The target is the MlaB component of the Mla ABC transporter from Aquimonas, a STAS-domain protein belonging to the machinery that maintains lipid asymmetry in the bacterial outer membrane. The chain used here may be one domain of it.

Target sequence: MSKAEPALRARFEAGVLQLQGRLGVDEAAQLLAETTQHAAGLQRIDLGALDDIDSAGVACLHLLQRQARAAGRTLVLQPVSPRYRAICIAHRLSID

The starting binder is a minibinder of 82 residues, built from helices joined by short loops.

Starting design: MSEEEREKLKEEVKRLVDAYLRSDNKEEYIEKLAEKLGLIPEIIKAFLSRYSSDDISEERREKLINFLLLAHAIEAEAREEQ

Predicted structure:
Amino acid sequence: MSKAEPALRARFEAGVLQLQGRLGVDEAAQLLAETTQHAAGLQRIDLGALDDIDSAGVACLHLLQRQARAAGRTLVLQPVSPRYRAICIAHRLSID
Amino acid sequence: MSEEEREKLKEEVKRLVDAYLRSDNKEEYIEKLAEKLGLIPEIIKAFLSRYSSDDISEERREKLINFLLLAHAIEAEAREEQ
């Protein structure tokens, strides 16, 4: 019986958290744990290899950016996808 | 926040999420959740829009409730640090 691969996979290197797979409500706790583990060094989240994201995933990323800004840090989401942009526009969330 | 206060908030959020899922008036419960959690309605709506029906699994519902509580804690901490 083979182990199932988790839906969200993350790799942290040189201040960048690269995401792969899916990011939605089911994966939010894992994302928050990953960003908390690397909080002091985290500068950018790379969405370029992410296969799927929904409005819950976008909201989660926005909350992380708010938390970083409140702590005096800038957390950049780059690259982003057309789907990420469309969801932000539909829900009136800033892309920055 | 005390453990008792945290449990009361969790029960209220669970009640509001359950009402959201069953209601034809989704916006009413988005506004109530936003007020209760100290979050802007747009963030609540973005988070909940995928889950518009009462057919969501109990596991996914519990994850949704727990995430909203965490979002509340994040926002409260961010406001305190300003």

The model could not place this chain on the target with any confidence, so there were no starting contacts to reason from. Helix 3 holds residues such as E42, A46 and R50, and helix 4 runs from around E58 to E81, with F67 near its middle. Every structure described here was modelled, and every verdict on binding was computed from how the modelled interface scored; nothing was measured.

## Round 1: F67A

The mutation F67A, in the middle of helix 4, is predicted to improve binding by a large margin, and it became the best design so far. Before it, F67 had no dependable position against the target. Afterwards the complex had a confident pose, in which the binder's A67 lay close to the target's A28 with only a light contact. Alanine is far smaller than phenylalanine, so the likeliest reading is that a bulky ring here kept helix 4 from settling against the target. The gain seems to come from what was removed, since A67 itself touches little.

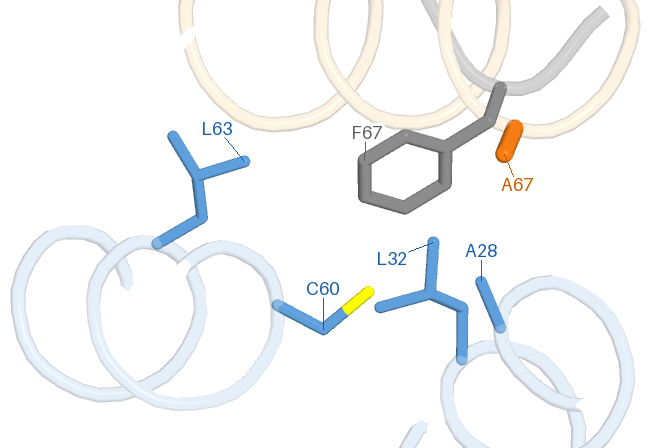
Close-up of F67A, with the old side chain in gray, the new one in orange and the target's A28, L32, C60 and L63 in blue. Each close-up shows one of several predicted models, with close polar atoms joined by dashes; the text counts only contacts that most of the models share.

## Round 2: A46L

A46L, on helix 3, brought a predicted loss, and the best design so far kept its alanine. A46 had rested against the target's S55 and H91, while its backbone hydrogen-bonded to S55 and paired with the backbone of A56. L46 kept those backbone bonds and reached further, to V58, A59, H91 and L93. Elsewhere, though, the binder's I43 lost its packing against H62 and L93. A larger side chain may have gained its contacts at a neighbor's expense, but the contacts alone don't settle the matter.

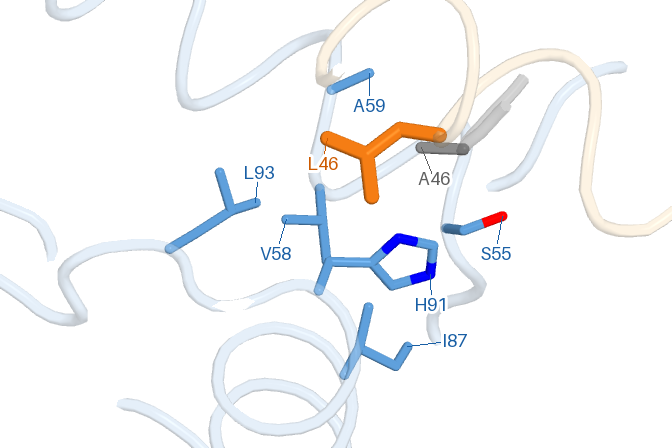
Close-up of A46L with the target's S55, V58, A59, I87, H91 and L93.

## Round 3: L39V, F47T and E75Y

Together, L39V, F47T and E75Y are predicted to impair binding severely, and none was carried forward. In the best design so far, F47 on helix 3 filled a greasy patch made by the target's A56, A59, C60 and L63. E75 on helix 4 formed a salt bridge with R66, and L39, in the loop before helix 3, lightly met L63. With all three changed, the model lost its confident pose, so there are no new contacts to compare. Swapping an aromatic ring for a small polar threonine, and an acid for a neutral tyrosine, would plausibly cost both packing and charge pairing. The round cannot say which mutation did the most harm.

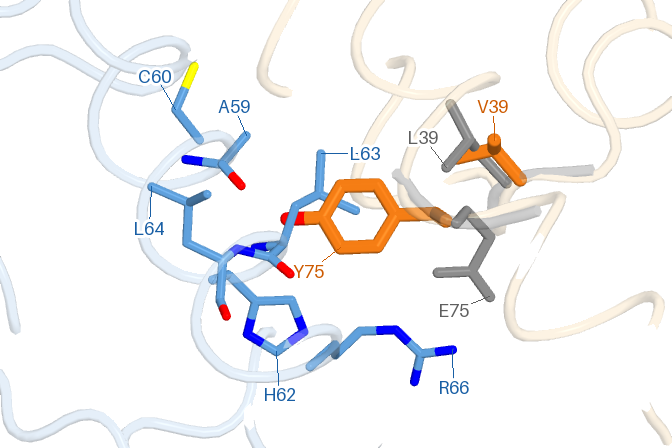
Close-up of L39V and E75Y, the variant laid onto the earlier design's pose, with the target's A59, C60, H62, L63, L64 and R66.

## Round 4: L39I, D55S, E62D and E81N

L39I, D55S, E62D and E81N left predicted binding essentially unchanged, and the best design so far stood. D55 and E62 had no steady contact with the target before or after. L39 gave up its slight touch on L63, and E81, near the end of helix 4, gave up an equally slight one on A70 and A71. I43 also lost packing on A59 and L93. Since most of these side chains did little at the interface to begin with, a flat result is unsurprising, although small effects could have canceled out.

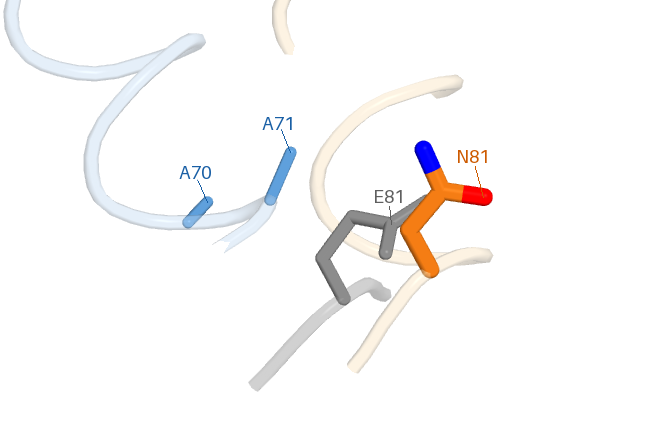
Close-up of E81N with the target's A70 and A71.

## Round 5: L21P, E42D, A46L and Y51F

The combination of L21P, E42D, A46L and Y51F is expected to reduce affinity, and it was set aside. E42 had packed on the target's H91 and R92 and formed a salt bridge with R92. D42, one carbon shorter, kept only a faint contact with H91 and L93. L46 again extended to A59 and L93, while F51 lost the packing that Y51 had made on V25. L21, on helix 1, had no steady contact in either version. The shorter acid's failure to hold R92 may have contributed, but four mutations came together and the loss cannot be assigned to one.

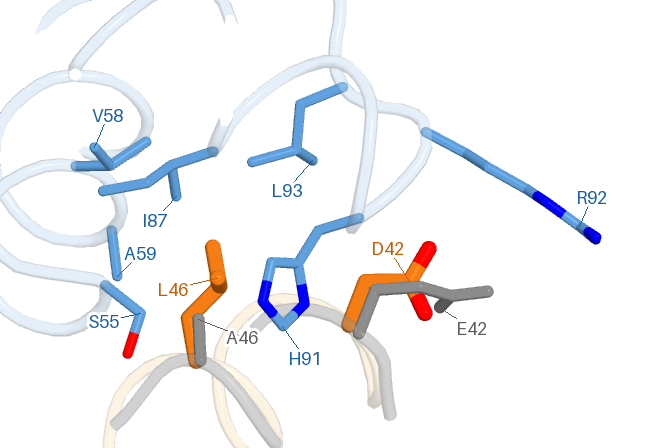
Close-up of E42D and A46L with the target's S55, V58, A59, I87, H91, R92 and L93.

## Round 6: A78Y

For A78Y, on helix 4, the prediction was a large loss, and alanine stayed. A78 had nestled lightly among the target's R66, Q67 and A70. Despite its size, Y78 kept only a weak touch on Q67. The binder's R50 also ended up near the target's R83, two positive charges side by side, and I43 lost its packing on L93. The probable cause is bulk: a large ring where a small side chain had fitted closely.

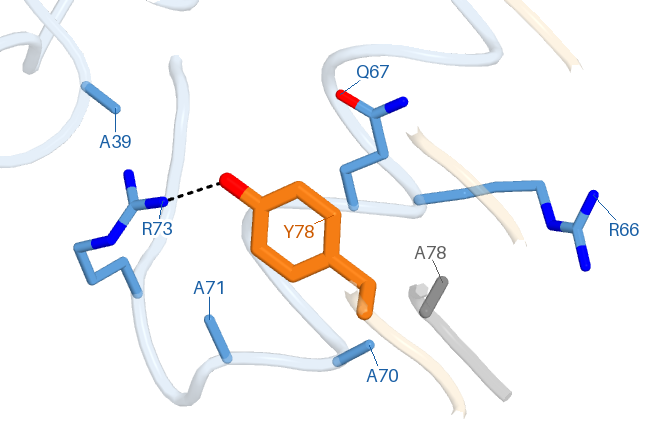
Close-up of A78Y with the target's A39, R66, Q67, A70, A71 and R73.

## Round 7: I40P, Y51F and E77R

I40P, Y51F and E77R together are predicted to improve binding, and all three passed into the best design so far. In the loop before helix 3, I40 had just met L93, whereas P40 packed against R66. F51 kept the contact with V25 that Y51 had made, so the hydroxyl was not needed for it. On helix 4, E77's light touch on Q67 became R77's light touch on T36. E42 gained packing on L93, while I43 lost A59 and L93. The better-packed loop is a plausible contributor, but nothing here separates the three.

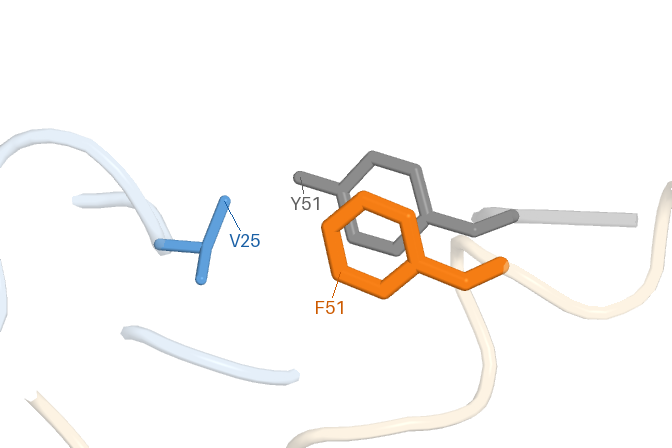
Close-up of Y51F with the target's V25.

## Round 8: R60Y

R60Y, near the start of helix 4, is predicted to weaken binding greatly, so the arginine was retained. R60 had formed a salt bridge with the target's D26, though it also sat near the like-charged R22. Y60 packed on V25 and D26 but carried no charge to offer the aspartate. The binder's K63 picked up a salt bridge with D26, while E42 lost L93 and F51 lost V25. Losing a positive charge beside an acidic residue probably hurt, yet K63's new bond means this may not be the whole explanation.

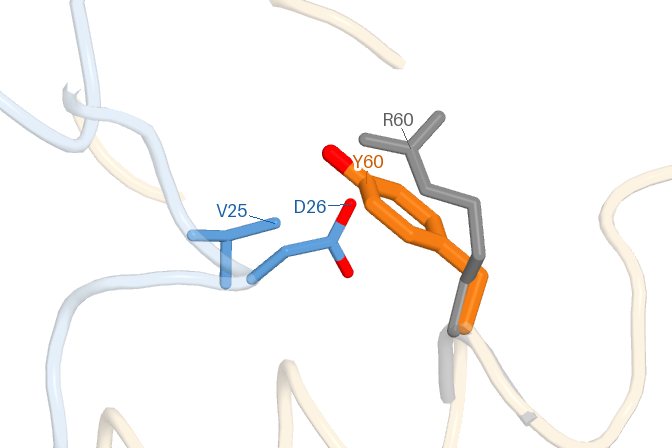
Close-up of R60Y with the target's V25 and D26.

## Round 9: I74F

I74F, further along helix 4, gave a predicted loss, and the best design so far kept its isoleucine. I74 had packed on the target's L32 and Q67. F74 held both and added L64, so a tally of contacts would have suggested the opposite result. The larger ring may simply be too big for the space, but the contacts do not show that directly.

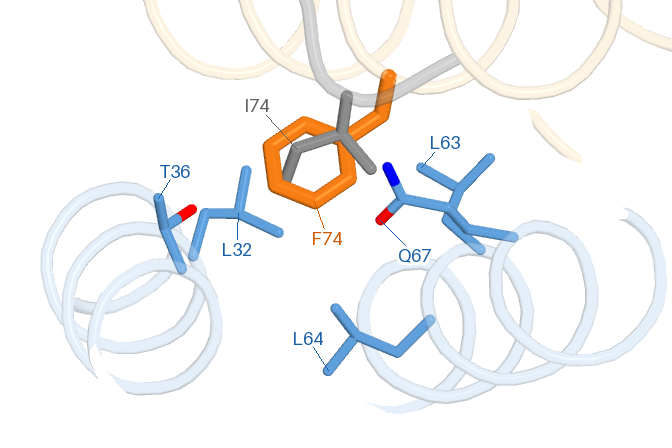
Close-up of I74F with the target's L32, T36, L63, L64 and Q67.

## Round 10: A46L and L70A

With A46L and L70A made together, binding is predicted to improve, and both entered the best design so far. L46 packed on the target's A59, H91 and L93, its backbone still bonded to S55. On helix 4, L70 had covered A29 and L32, while the smaller A70 kept only A29. E75 gained a hydrogen bond to Q67, but E42 lost L93 and A78 lost Q67. A46L had been unfavorable alone in round 2, on an earlier background. Perhaps trimming residue 70 let the helices settle around the larger leucine, though L70A was never tried by itself.

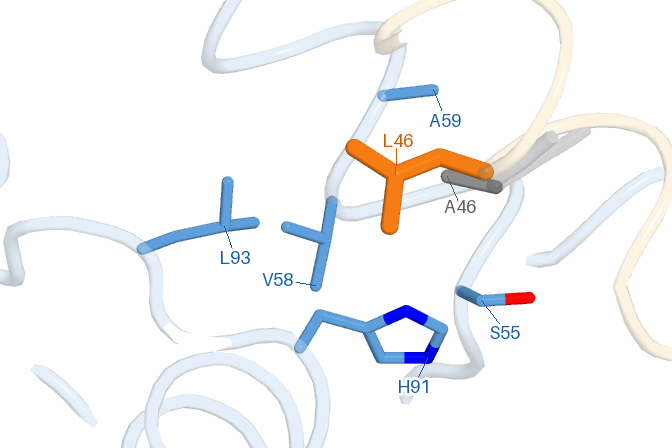
Close-up of A46L with the target's S55, V58, A59, H91 and L93.

## Round 11: L46T

L46T is predicted to impair binding by a wide margin, and leucine remained. T46 kept the backbone bond to S55, packed on S55, A59 and H91, and even gained a hydrogen bond to H91. What it gave up was L93. Also gone were R50's salt bridge with D54, A70's packing on A29 and E75's bond to Q67. A shorter, more polar side chain probably serves this greasy spot less well, and the added hydrogen bond did not make up for it.

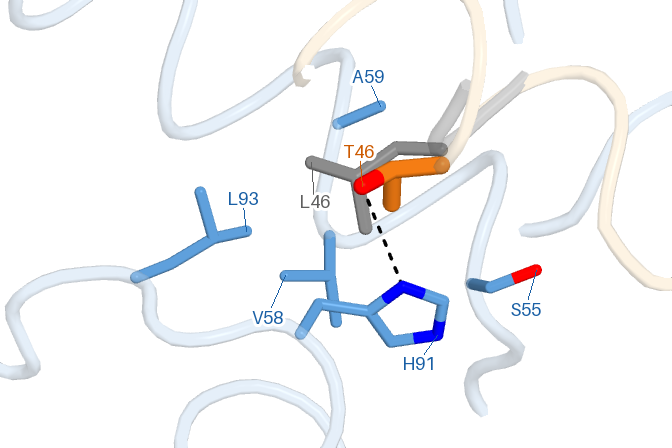
Close-up of L46T with the target's S55, V58, A59, H91 and L93.

## Round 12: L46Y and L64W

L46Y with L64W produced a large predicted loss, and neither was kept. L46 had packed on A59, H91 and L93, and L64, on helix 4, on V25. With both enlarged to aromatic residues, the model no longer gave a confident pose. Excess size is a reasonable suspicion at both positions, but the pair was never split.

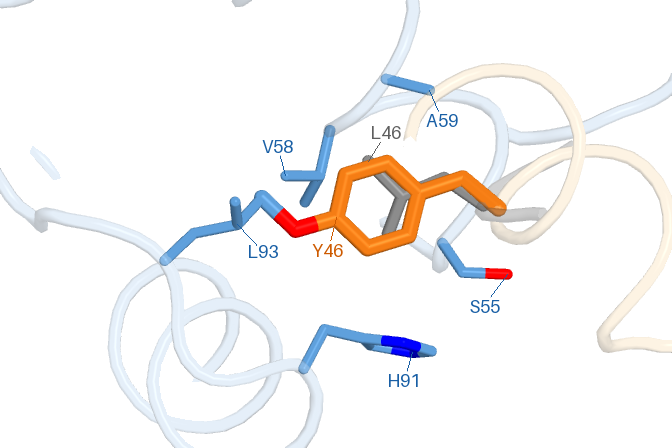
Close-up of L46Y with the target's S55, V58, A59, H91 and L93.

## Round 13: I74S

I74S is expected to enhance affinity, and serine joined the best design so far. I74 had by now been packing on the target's L63 and Q67. S74 packed on L32 instead and hydrogen-bonded to Q67 through both its side chain and its backbone. Nearby, I43 gained L63, A78 gained Q67 and Q82 gained A70, while R50 lost its salt bridge with D54. A small polar residue seems to suit the place beside polar Q67, which also agrees with the poor showing of phenylalanine in round 9.

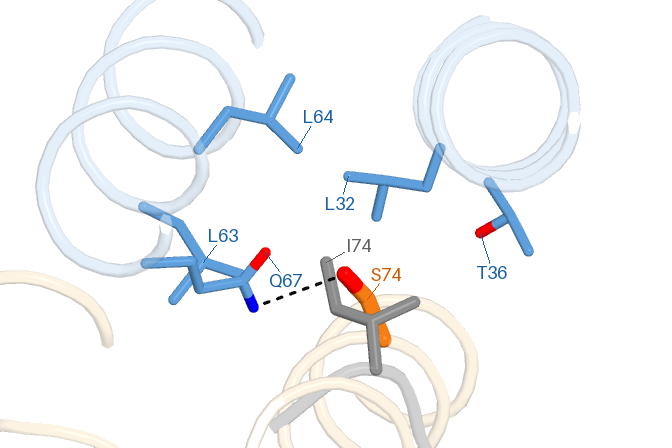
Close-up of I74S with the target's L32, T36, L63, L64 and Q67.

## Round 14: E58K

E58K, at the start of helix 4, made no real difference to predicted binding, and the glutamate stayed. Neither E58 nor K58 had a steady contact with the target. Even a full reversal of charge seems to matter little this far from the interface.

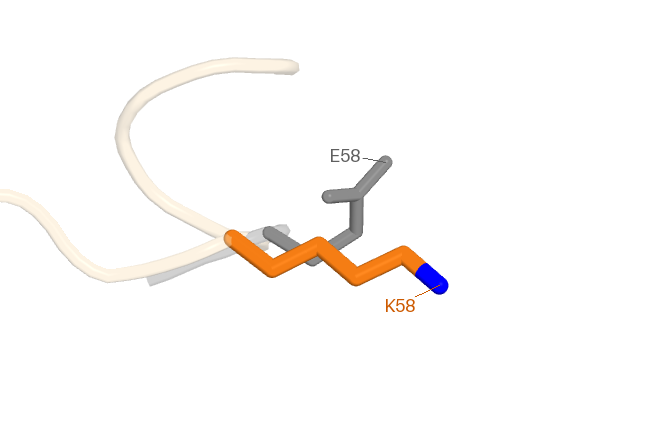
Close-up of E58K, with no target residue close enough to be drawn.

## Round 15: A71W

A71W, on helix 4, is predicted to impair binding, so alanine was kept. A71 had only brushed L32 and L63. W71 packed on L32, C60, L63 and L64, and its side chain hydrogen-bonded to the backbone of A28. I43 gained A59 and R50 regained D54, but A70 lost A29. The added contacts do not explain the loss; a side chain this large may have strained the close fit of helix 4.

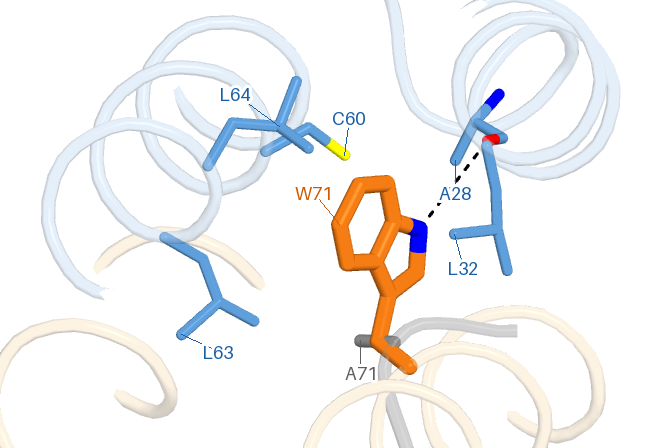
Close-up of A71W with the target's A28, L32, C60, L63 and L64.

## Round 16: N25D, S49A, R50I and E80R

N25D, S49A, R50I and E80R together brought a predicted gain and became the best design so far. D25 and R80, like the residues they replaced, had no steady contact. On helix 3, S49's hydrogen bond to S55 gave way to A49's light touch on S55 and H91. R50 had sat near the target's like-charged R83; I50 packed on V25 and A56, with its backbone bonded to S55. K63 gained packing on V25 as F51 lost it. Replacing a poorly placed charge with a greasy side chain is the most plausible source of the gain, but the four mutations were not tested apart.

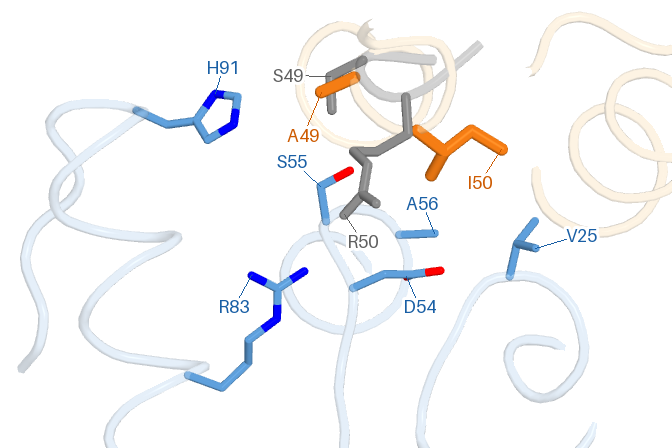
Close-up of S49A and R50I with the target's V25, D54, S55, A56, R83 and H91.

The design from round 16 is the best overall. It is predicted to bind far better than the starting chain, and its modelled interface is confident.

Final design: MSEEEREKLKEEVKRLVDAYLRSDDKEEYIEKLAEKLGLPPEIIKLFLAIFSSDDISEERREKLINALLAAHASEARARREQ

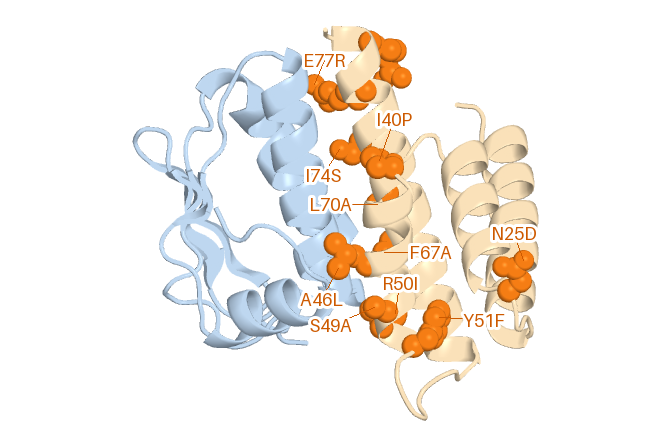
The whole final complex, with the target in pale blue, the binder in pale orange, and the side chains that differ from the start as orange spheres.

## What this target wants from a binder

The predictions favor a binder that lays two helices against the target, with greasy side chains on helix 3 and mostly small ones along the middle of helix 4.

On helix 3, position 46 favors leucine, which reaches A59, H91 and L93, but only in the later background; alone and earlier, it was predicted to be worse than alanine. Threonine did poorly there, as did tyrosine in a pair. F47 fills the patch of A56, A59 and C60, and I50 covers V25 and A56, though both were tested only in combinations. E42 ends in a salt bridge with R66, and P40 in the preceding loop packs on that same arginine.

On helix 4, small residues are favored at 67, 71 and 78, where the larger side chains tried were all predicted to be worse. A70 fits the same pattern, but was tested only with A46L. S74 suits Q67 better than isoleucine or phenylalanine did. Near the helix's start, positive charge suits D26: K63 holds it in the final model, and losing R60 was costly earlier.

What to avoid is bulk on the close face of helix 4, and polar replacements in the greasy patch under helix 3. More contacts did not reliably mean better predicted binding, as I74F and A71W both showed. Positions away from the target, such as 58, appear free to vary.